Student: Here are a minibinder and its target, an alkylhydroperoxidase from Actinomycetes.

Target: MDAIRAVRHDHLQKAIAAGGVDPKLLALVHLRASQINSCSACVHASVAGGRKAGDTDERLHNVAAWREAPFYTDAERAALALAEAATRLQDGAEGVTDAIWEEANAHFTEEQIGAINLEIALTNFFNRINRTIKEPAGRTWG

Starting binder: SFEAFIKAFKPMFKALLKAAGKSKKVRKTLIEEMFEMLNEELKKNGEPEMTKEEFLELFKDVIEDN

Computed backbone of the complex, before any changes:
Amino acid sequence: MDAIRAVRHDHLQKAIAAGGVDPKLLALVHLRASQINSCSACVHASVAGGRKAGDTDERLHNVAAWREAPFYTDAERAALALAEAATRLQDGAEGVTDAIWEEANAHFTEEQIGAINLEIALTNFFNRINRTIKEPAGRTWG
Amino acid sequence: SFEAFIKAFKPMFKALLKAAGKSKKVRKTLIEEMFEMLNEELKKNGEPEMTKEEFLELFKDVIEDN
Repeated sequence: MDAIRAVRHDHLQKAIAAGGVDPKLLALVHLRASQINSCSACVHASVAGGRKAGDTDERLHNVAAWREAPFYTDAERAALALAEAATRLQDGAEGVTDAIWEEANAHFTEEQIGAINLEIALTNFFNRINRTIKEPAGRTWG
Repeated sequence: SFEAFIKAFKPMFKALLKAAGKSKKVRKTLIEEMFEMLNEELKKNGEPEMTKEEFLELFKDVIEDN
């Protein structure tokens, strides 16, 4: 028995969904973190998930430029800022600042914040596994 | 071994619950999904599945600590 292999993405997505965050936003958060971590399998899955949730190619294609692109709400921008700061952990860097945390909490309920935090944490977990084993893009996950 | 599996599974479960924070709905569903994932792994390895009551008792320190 292997505790790491027991952790299944499909089961954990159900817990994230229970927080009541728009699936389009969850996919954007997943996509942005996956781009930063350069996980091709994860980027591919994020785009597929965003389209399935009904998002547009315009929003999916432009998410790396979310600061300038006019396609996102202030709430979505707050979640993307949180995702970037929680993903770009650097020795000596501040990471998630109080300002970033407070802005996210101003736009989302406690239930939604729990789902967003869990999405970010799990995205980063799977990004690192898939980058280490060089998981190819286009493969579906069970 | 089962004991080694549980020893590794508990810290991961605790970390996921901490990420869910104060979200009662996310935490509740996460507990349910962790139970199902544990039983899928037990079944895959030919081990007896755990009842919900056995699971909650075994992991009560993780669940109640959060």

How does it sit?

Tutor: Binder helix 1 lays F5, M12 and L16 against target residues including A3, V7, L118 and L122. The following loop meets target E110 and E111, and helix 2 runs past target A15, H11 and R8 to M1. All structures and binding outcomes here are computed, not measured.

Student: Do F to M at position 5 and M to Q at position 34 push the binder's affinity up or down?

Tutor: Far down, the prediction says, with no reliable placement. Binder F5 originally covers target M1, D2, A3 and A6, while M34 only grazes target L12. The pair leaves each edit's share unclear.

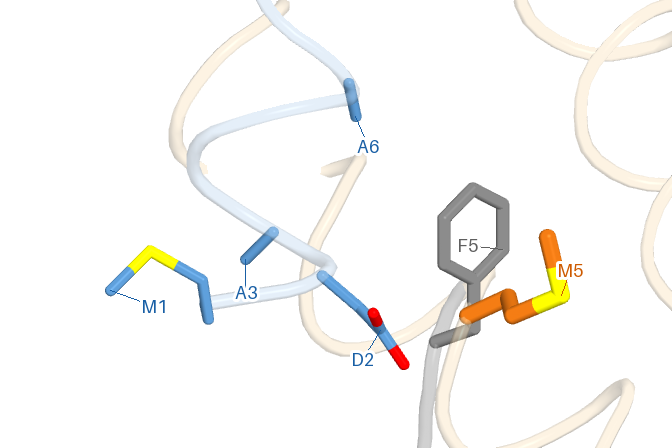
F to M at position 5 beside target M1, D2, A3 and A6, with the old side chain gray, the new orange and the target blue. Only one of the repeated predictions is pictured each time, with dashes for its possible hydrogen bonds; the description keeps to bonds found in a majority of the models.

Student: Would a variant with A to D at position 20 and L to I at position 42 beat the running best?

Tutor: Probably not; it is predicted to fall far short, without a dependable pose. Binder A20 skims target G114 and L42 touches target M1. Aspartate may be awkward so near the target helix, but it isn't tested alone.

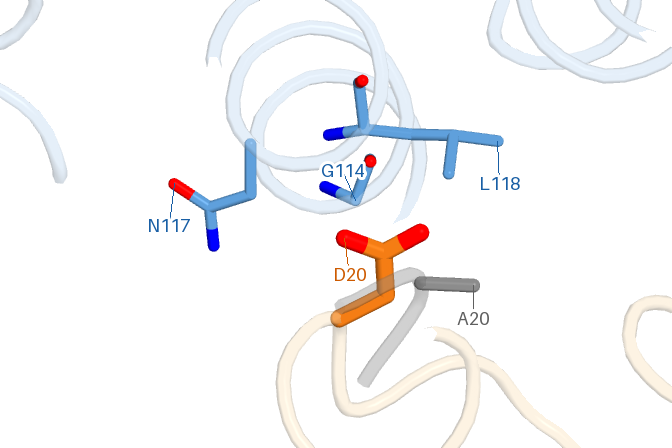
A to D at position 20, overlaid on the earlier pose, near target G114, N117 and L118.

Student: Is the target bound less tightly after K to L at position 22 and L to E at position 30?

Tutor: Yes, much less in the model, and the placement is uncertain. Binder K22 lies against target E110 and L30 against target A15. Removing a positive charge beside an acid could hurt, as could burying a negative one.

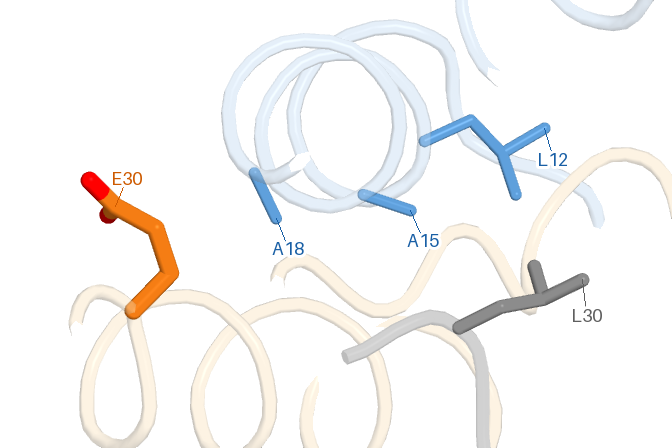
L to E at position 30, overlaid on the earlier pose, near target L12, A15 and A18.

Student: Which way do F to G at position 9 and L to I at position 42 move affinity?

Tutor: Down, by prediction. Binder I42 still meets target M1, but G9 only brushes target A3, and binder E41 loses its hydrogen bond to the target D2 backbone. Glycine may loosen helix 1.

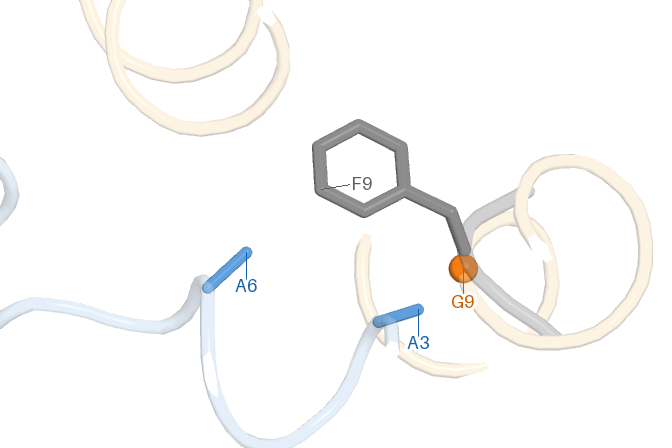
F to G at position 9 near target A3 and A6.

Student: Would F to M at position 5 alone beat the running best?

Tutor: Probably not; modelled binding is weaker. Methionine keeps none of the ring's contacts steadily, and binder F2 and E41 lose target M1. The broad ring seems to organize this corner. The drop is smaller than with Q34 included, suggesting that edit adds its own cost.

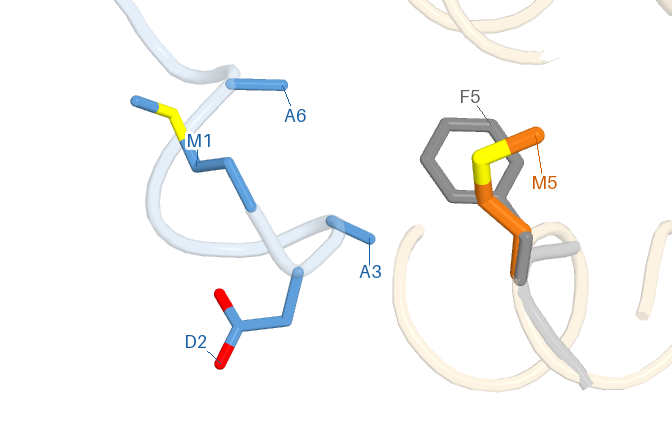
F to M at position 5 near target M1, D2, A3 and A6.

Student: Does binding loosen after L to I at position 30 and E to M at position 41?

Tutor: Yes, it is expected to. Binder I30 trades target A15 for L118, which binder L16 loses. M41 reaches target R5 but cannot make glutamate's hydrogen bond to the target D2 backbone.

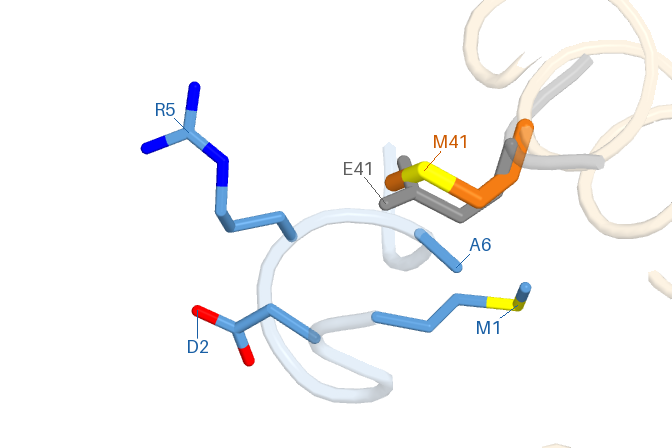
E to M at position 41 near target M1, D2, R5 and A6.

Student: Up or down for F to I at position 5 with F to N at position 9?

Tutor: Predicted affinity goes down. Neither replacement stays in touch with the target, and binder M12 loses target A3. Smaller side chains apparently cannot span the gap.

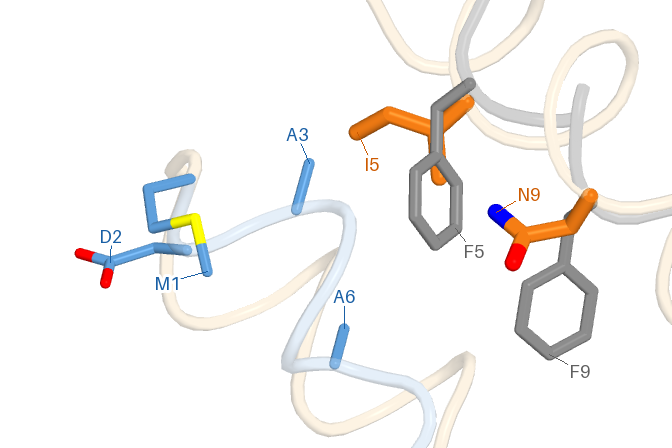
F to I at position 5 and F to N at position 9 near target M1, D2, A3 and A6.

Student: Would F to T at position 9, A to L at position 20 and K to R at position 22 outdo the running best?

Tutor: Probably not; the model ranks it lower. Binder T9 meets target A3 and L20 meets target L118, but R22 drifts off target E110, and binder L16 loses target L118 and L122. The bulkier L20 may displace L16.

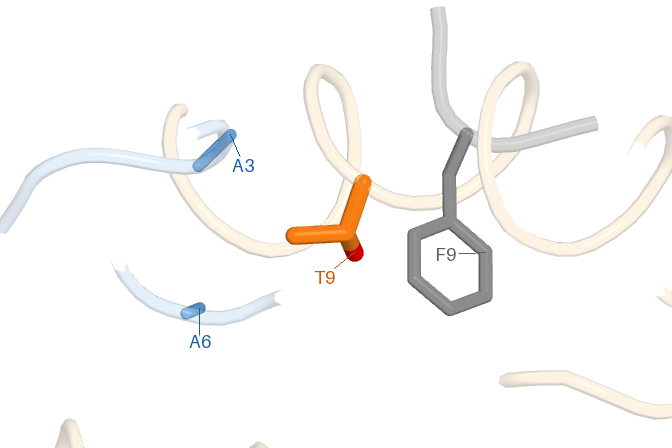
F to T at position 9 near target A3 and A6.

Student: Is the target held less tightly after L to E at position 16?

Tutor: Yes, far less, by prediction, and no trustworthy pose emerges. Binder L16 nestles against target L118 and L122, a greasy patch where a buried carboxylate would likely go uncompensated.

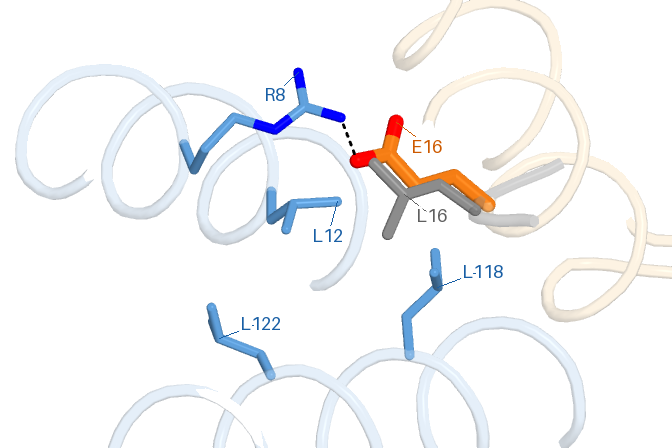
L to E at position 16 near target R8, L12, L118 and L122.

Student: How does affinity respond to L to Y at position 16, K to I at position 22 and K to D at position 25?

Tutor: It falls steeply in the model, leaving the pose unresolved. Tyrosine enlarges the side chain at the leucine patch, while the lysines beside target E110 and E111 vanish, one becoming an acid. Crowding and repulsion are both plausible.

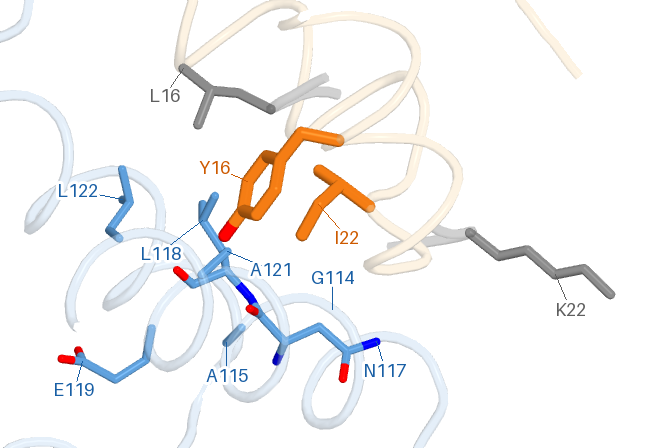
L to Y at position 16 and K to I at position 22, overlaid on the earlier pose, near target G114, A115, L118 and L122.

Student: Would S to D at position 1 with E to M at position 33 beat the running best?

Tutor: Probably not; it is predicted to fall short. Binder position 1 only grazes target M1 either way. M33 still lies against target H11 and K14 but loses the hydrogen bond to H11, the likelier cost.

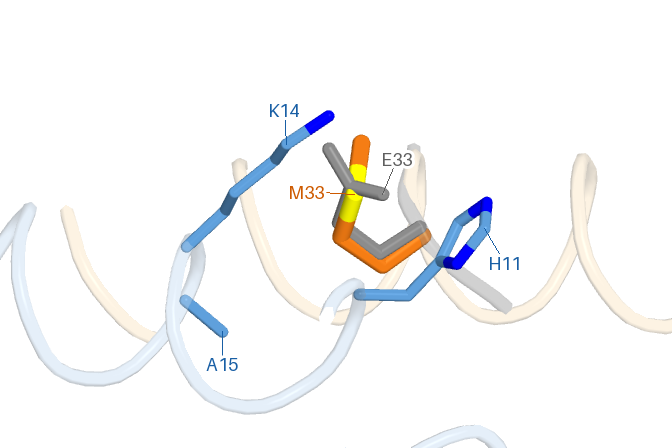
E to M at position 33 near target H11, K14 and A15.

Student: Is binding weaker after A to Y at position 8, M to Q at position 37 and E to W at position 41?

Tutor: Yes, as computed. Binder Y8 finds no lasting contact. Q37 gains a hydrogen bond to the target R8 backbone but loses target L12, and W41 gives up target M1 and D2. The new bond apparently doesn't cover the losses.

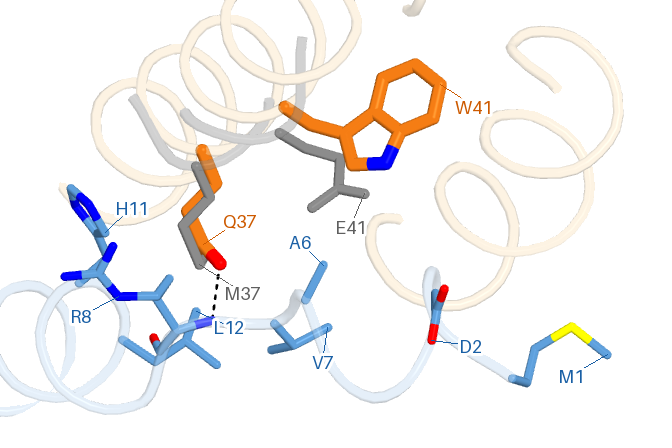
M to Q at position 37 and E to W at position 41 near target M1, D2, A6, R8 and L12.

Student: Do F to Y at position 5 and E to M at position 40 raise or lower affinity?

Tutor: They lower it in the prediction. Binder Y5 keeps most of the ring's contacts but loses target M1. M40 forfeits a salt bridge with target R8 and a hydrogen bond to target H11. Either could matter.

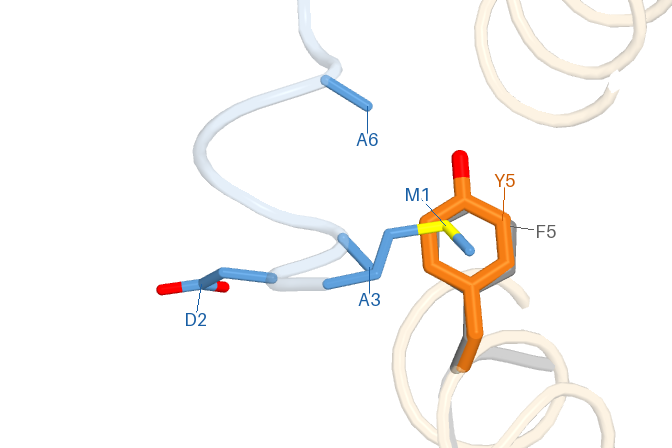
F to Y at position 5 near target M1, D2, A3 and A6.

Student: Would M to I at position 12 beat the running best?

Tutor: Most likely, yes; modelled binding improves, so it replaces the starting design as the running best. Binder I12 keeps target A3 and V7 and adds I4, while binder F9 settles against target A3. A stiffer, branched side chain seems to fit this nonpolar spot better.

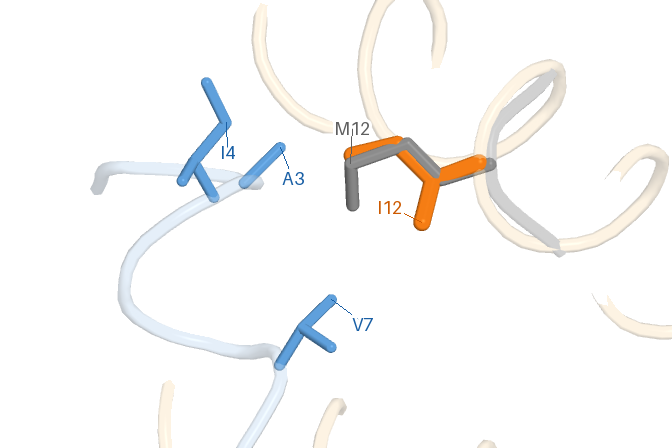
M to I at position 12 near target A3, I4 and V7.

Student: Does the grip weaken after L to Y at position 16 and E to V at position 47?

Tutor: Yes, sharply, in the prediction. Binder V47 still touches target M1, and Y16 adds target V7, A121 and F125 to leucine's contacts. The contacts don't explain the drop; a buried hydroxyl or the lost glutamate might.

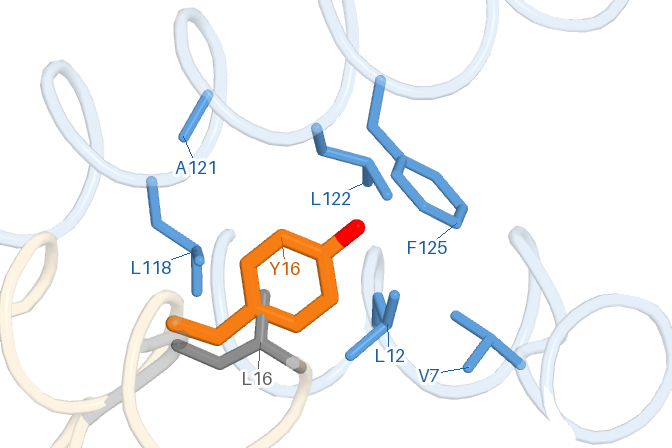
L to Y at position 16 near target V7, L12, L118, A121, L122 and F125.

Student: Does I to R at position 12 send affinity up or down?

Tutor: Far down, as modelled. Arginine only skims target A3, I4 and V7, and binder F9 loses target A3. A long, charged side chain appears ill suited to that nonpolar surface.

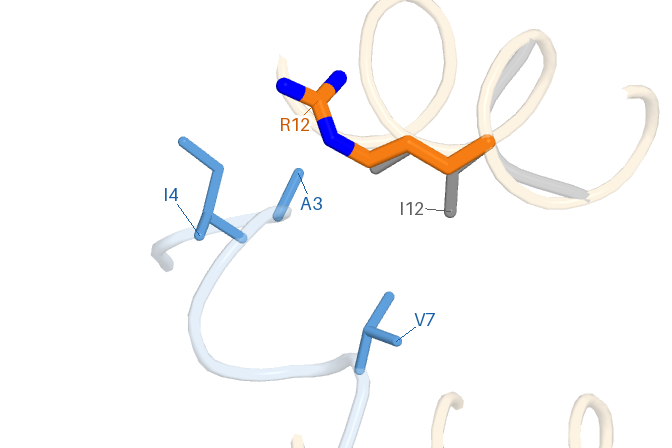
I to R at position 12 near target A3, I4 and V7.

Student: Would F to R at position 2 with T to V at position 29 outdo the running best?

Tutor: Most likely, yes, by prediction, and both edits carry forward. Binder R2 has less contact with target M1, while V29 keeps threonine's contacts with target K14, A15 and A18. A methyl may suit those alanines better than a hydroxyl, though neither edit is isolated.

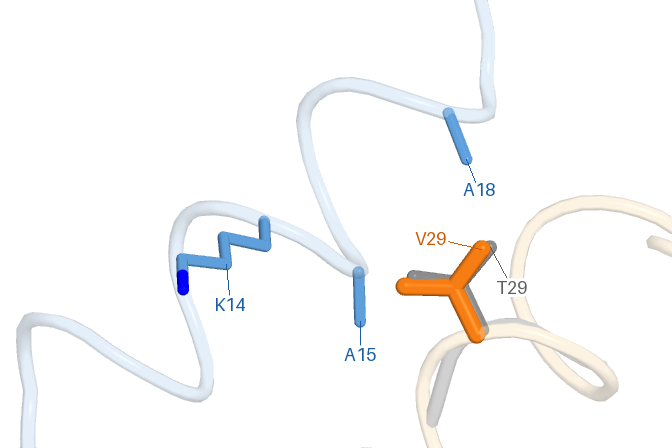
T to V at position 29 near target K14, A15 and A18.

Student: Is the target bound less tightly after K to R at position 7, K to R at position 22 and S to A at position 23?

Tutor: No, more tightly in the model, so all three stay. Binder position 7 remains off the interface, and R22 forms a salt bridge with target E110. A23 loses serine's hydrogen bonds to target E111, but the binder V26 backbone gains one. R22 formed no bridge in its earlier variant, so context probably matters.

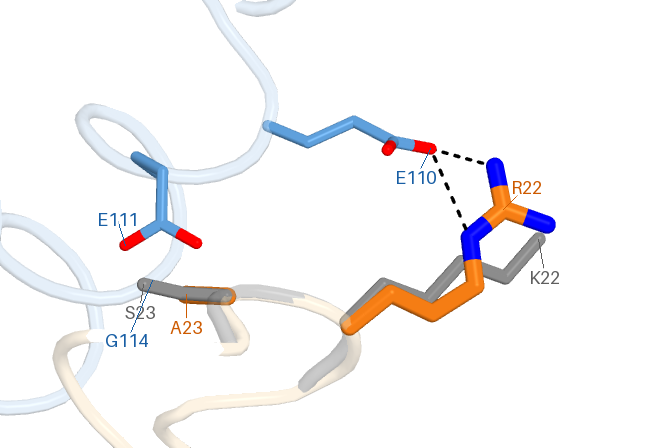
S to A at position 23 and K to R at position 22 near target E110, E111 and G114.

Student: Which design is best overall?

Tutor: That variant, predicted to bind far better than the start, with a confidently modelled interface. It carries R2, R7, I12, R22, A23 and V29.

Final binder: SREAFIRAFKPIFKALLKAAGRAKKVRKVLIEEMFEMLNEELKKNGEPEMTKEEFLELFKDVIEDN

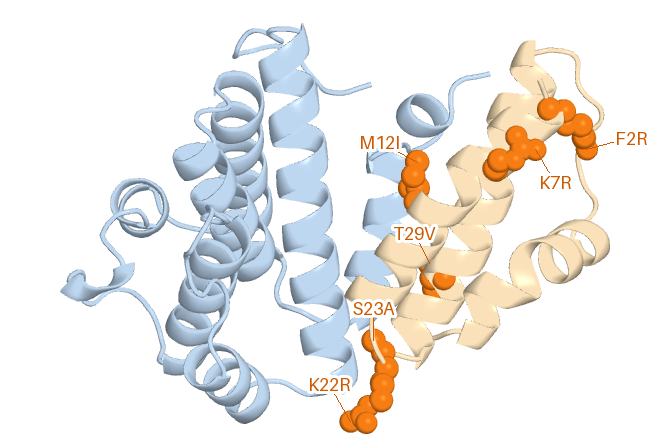
The final complex, with the target pale blue, the binder pale orange and side chains that differ from the start as orange spheres.

Student: So what does this target want from a binder?

Tutor: The predictions favor a nonpolar core on helix 1: phenylalanine at binder position 5 over the target's N-terminus, isoleucine at 12 against target A3 and V7, and leucine at 16 against target L118 and L122. They disfavor charge at 12 or 16 and methionine at 5.

Evidence from combined edits is less certain. It favors nonpolar binder V29, L30 and M37 along the target's K14-to-A18 and V7-to-L12 surfaces, R22 beside target E110, and backbone hydrogen bonds from binder positions 24 to 26 to target E111. It also favors keeping binder E33 and E40 bonded to target H11, and E41 to the target D2 backbone. Variants that swap those glutamates for nonpolar residues, shrink binder F9 or put tyrosine at 16 all have weaker predicted binding, even when they add contacts.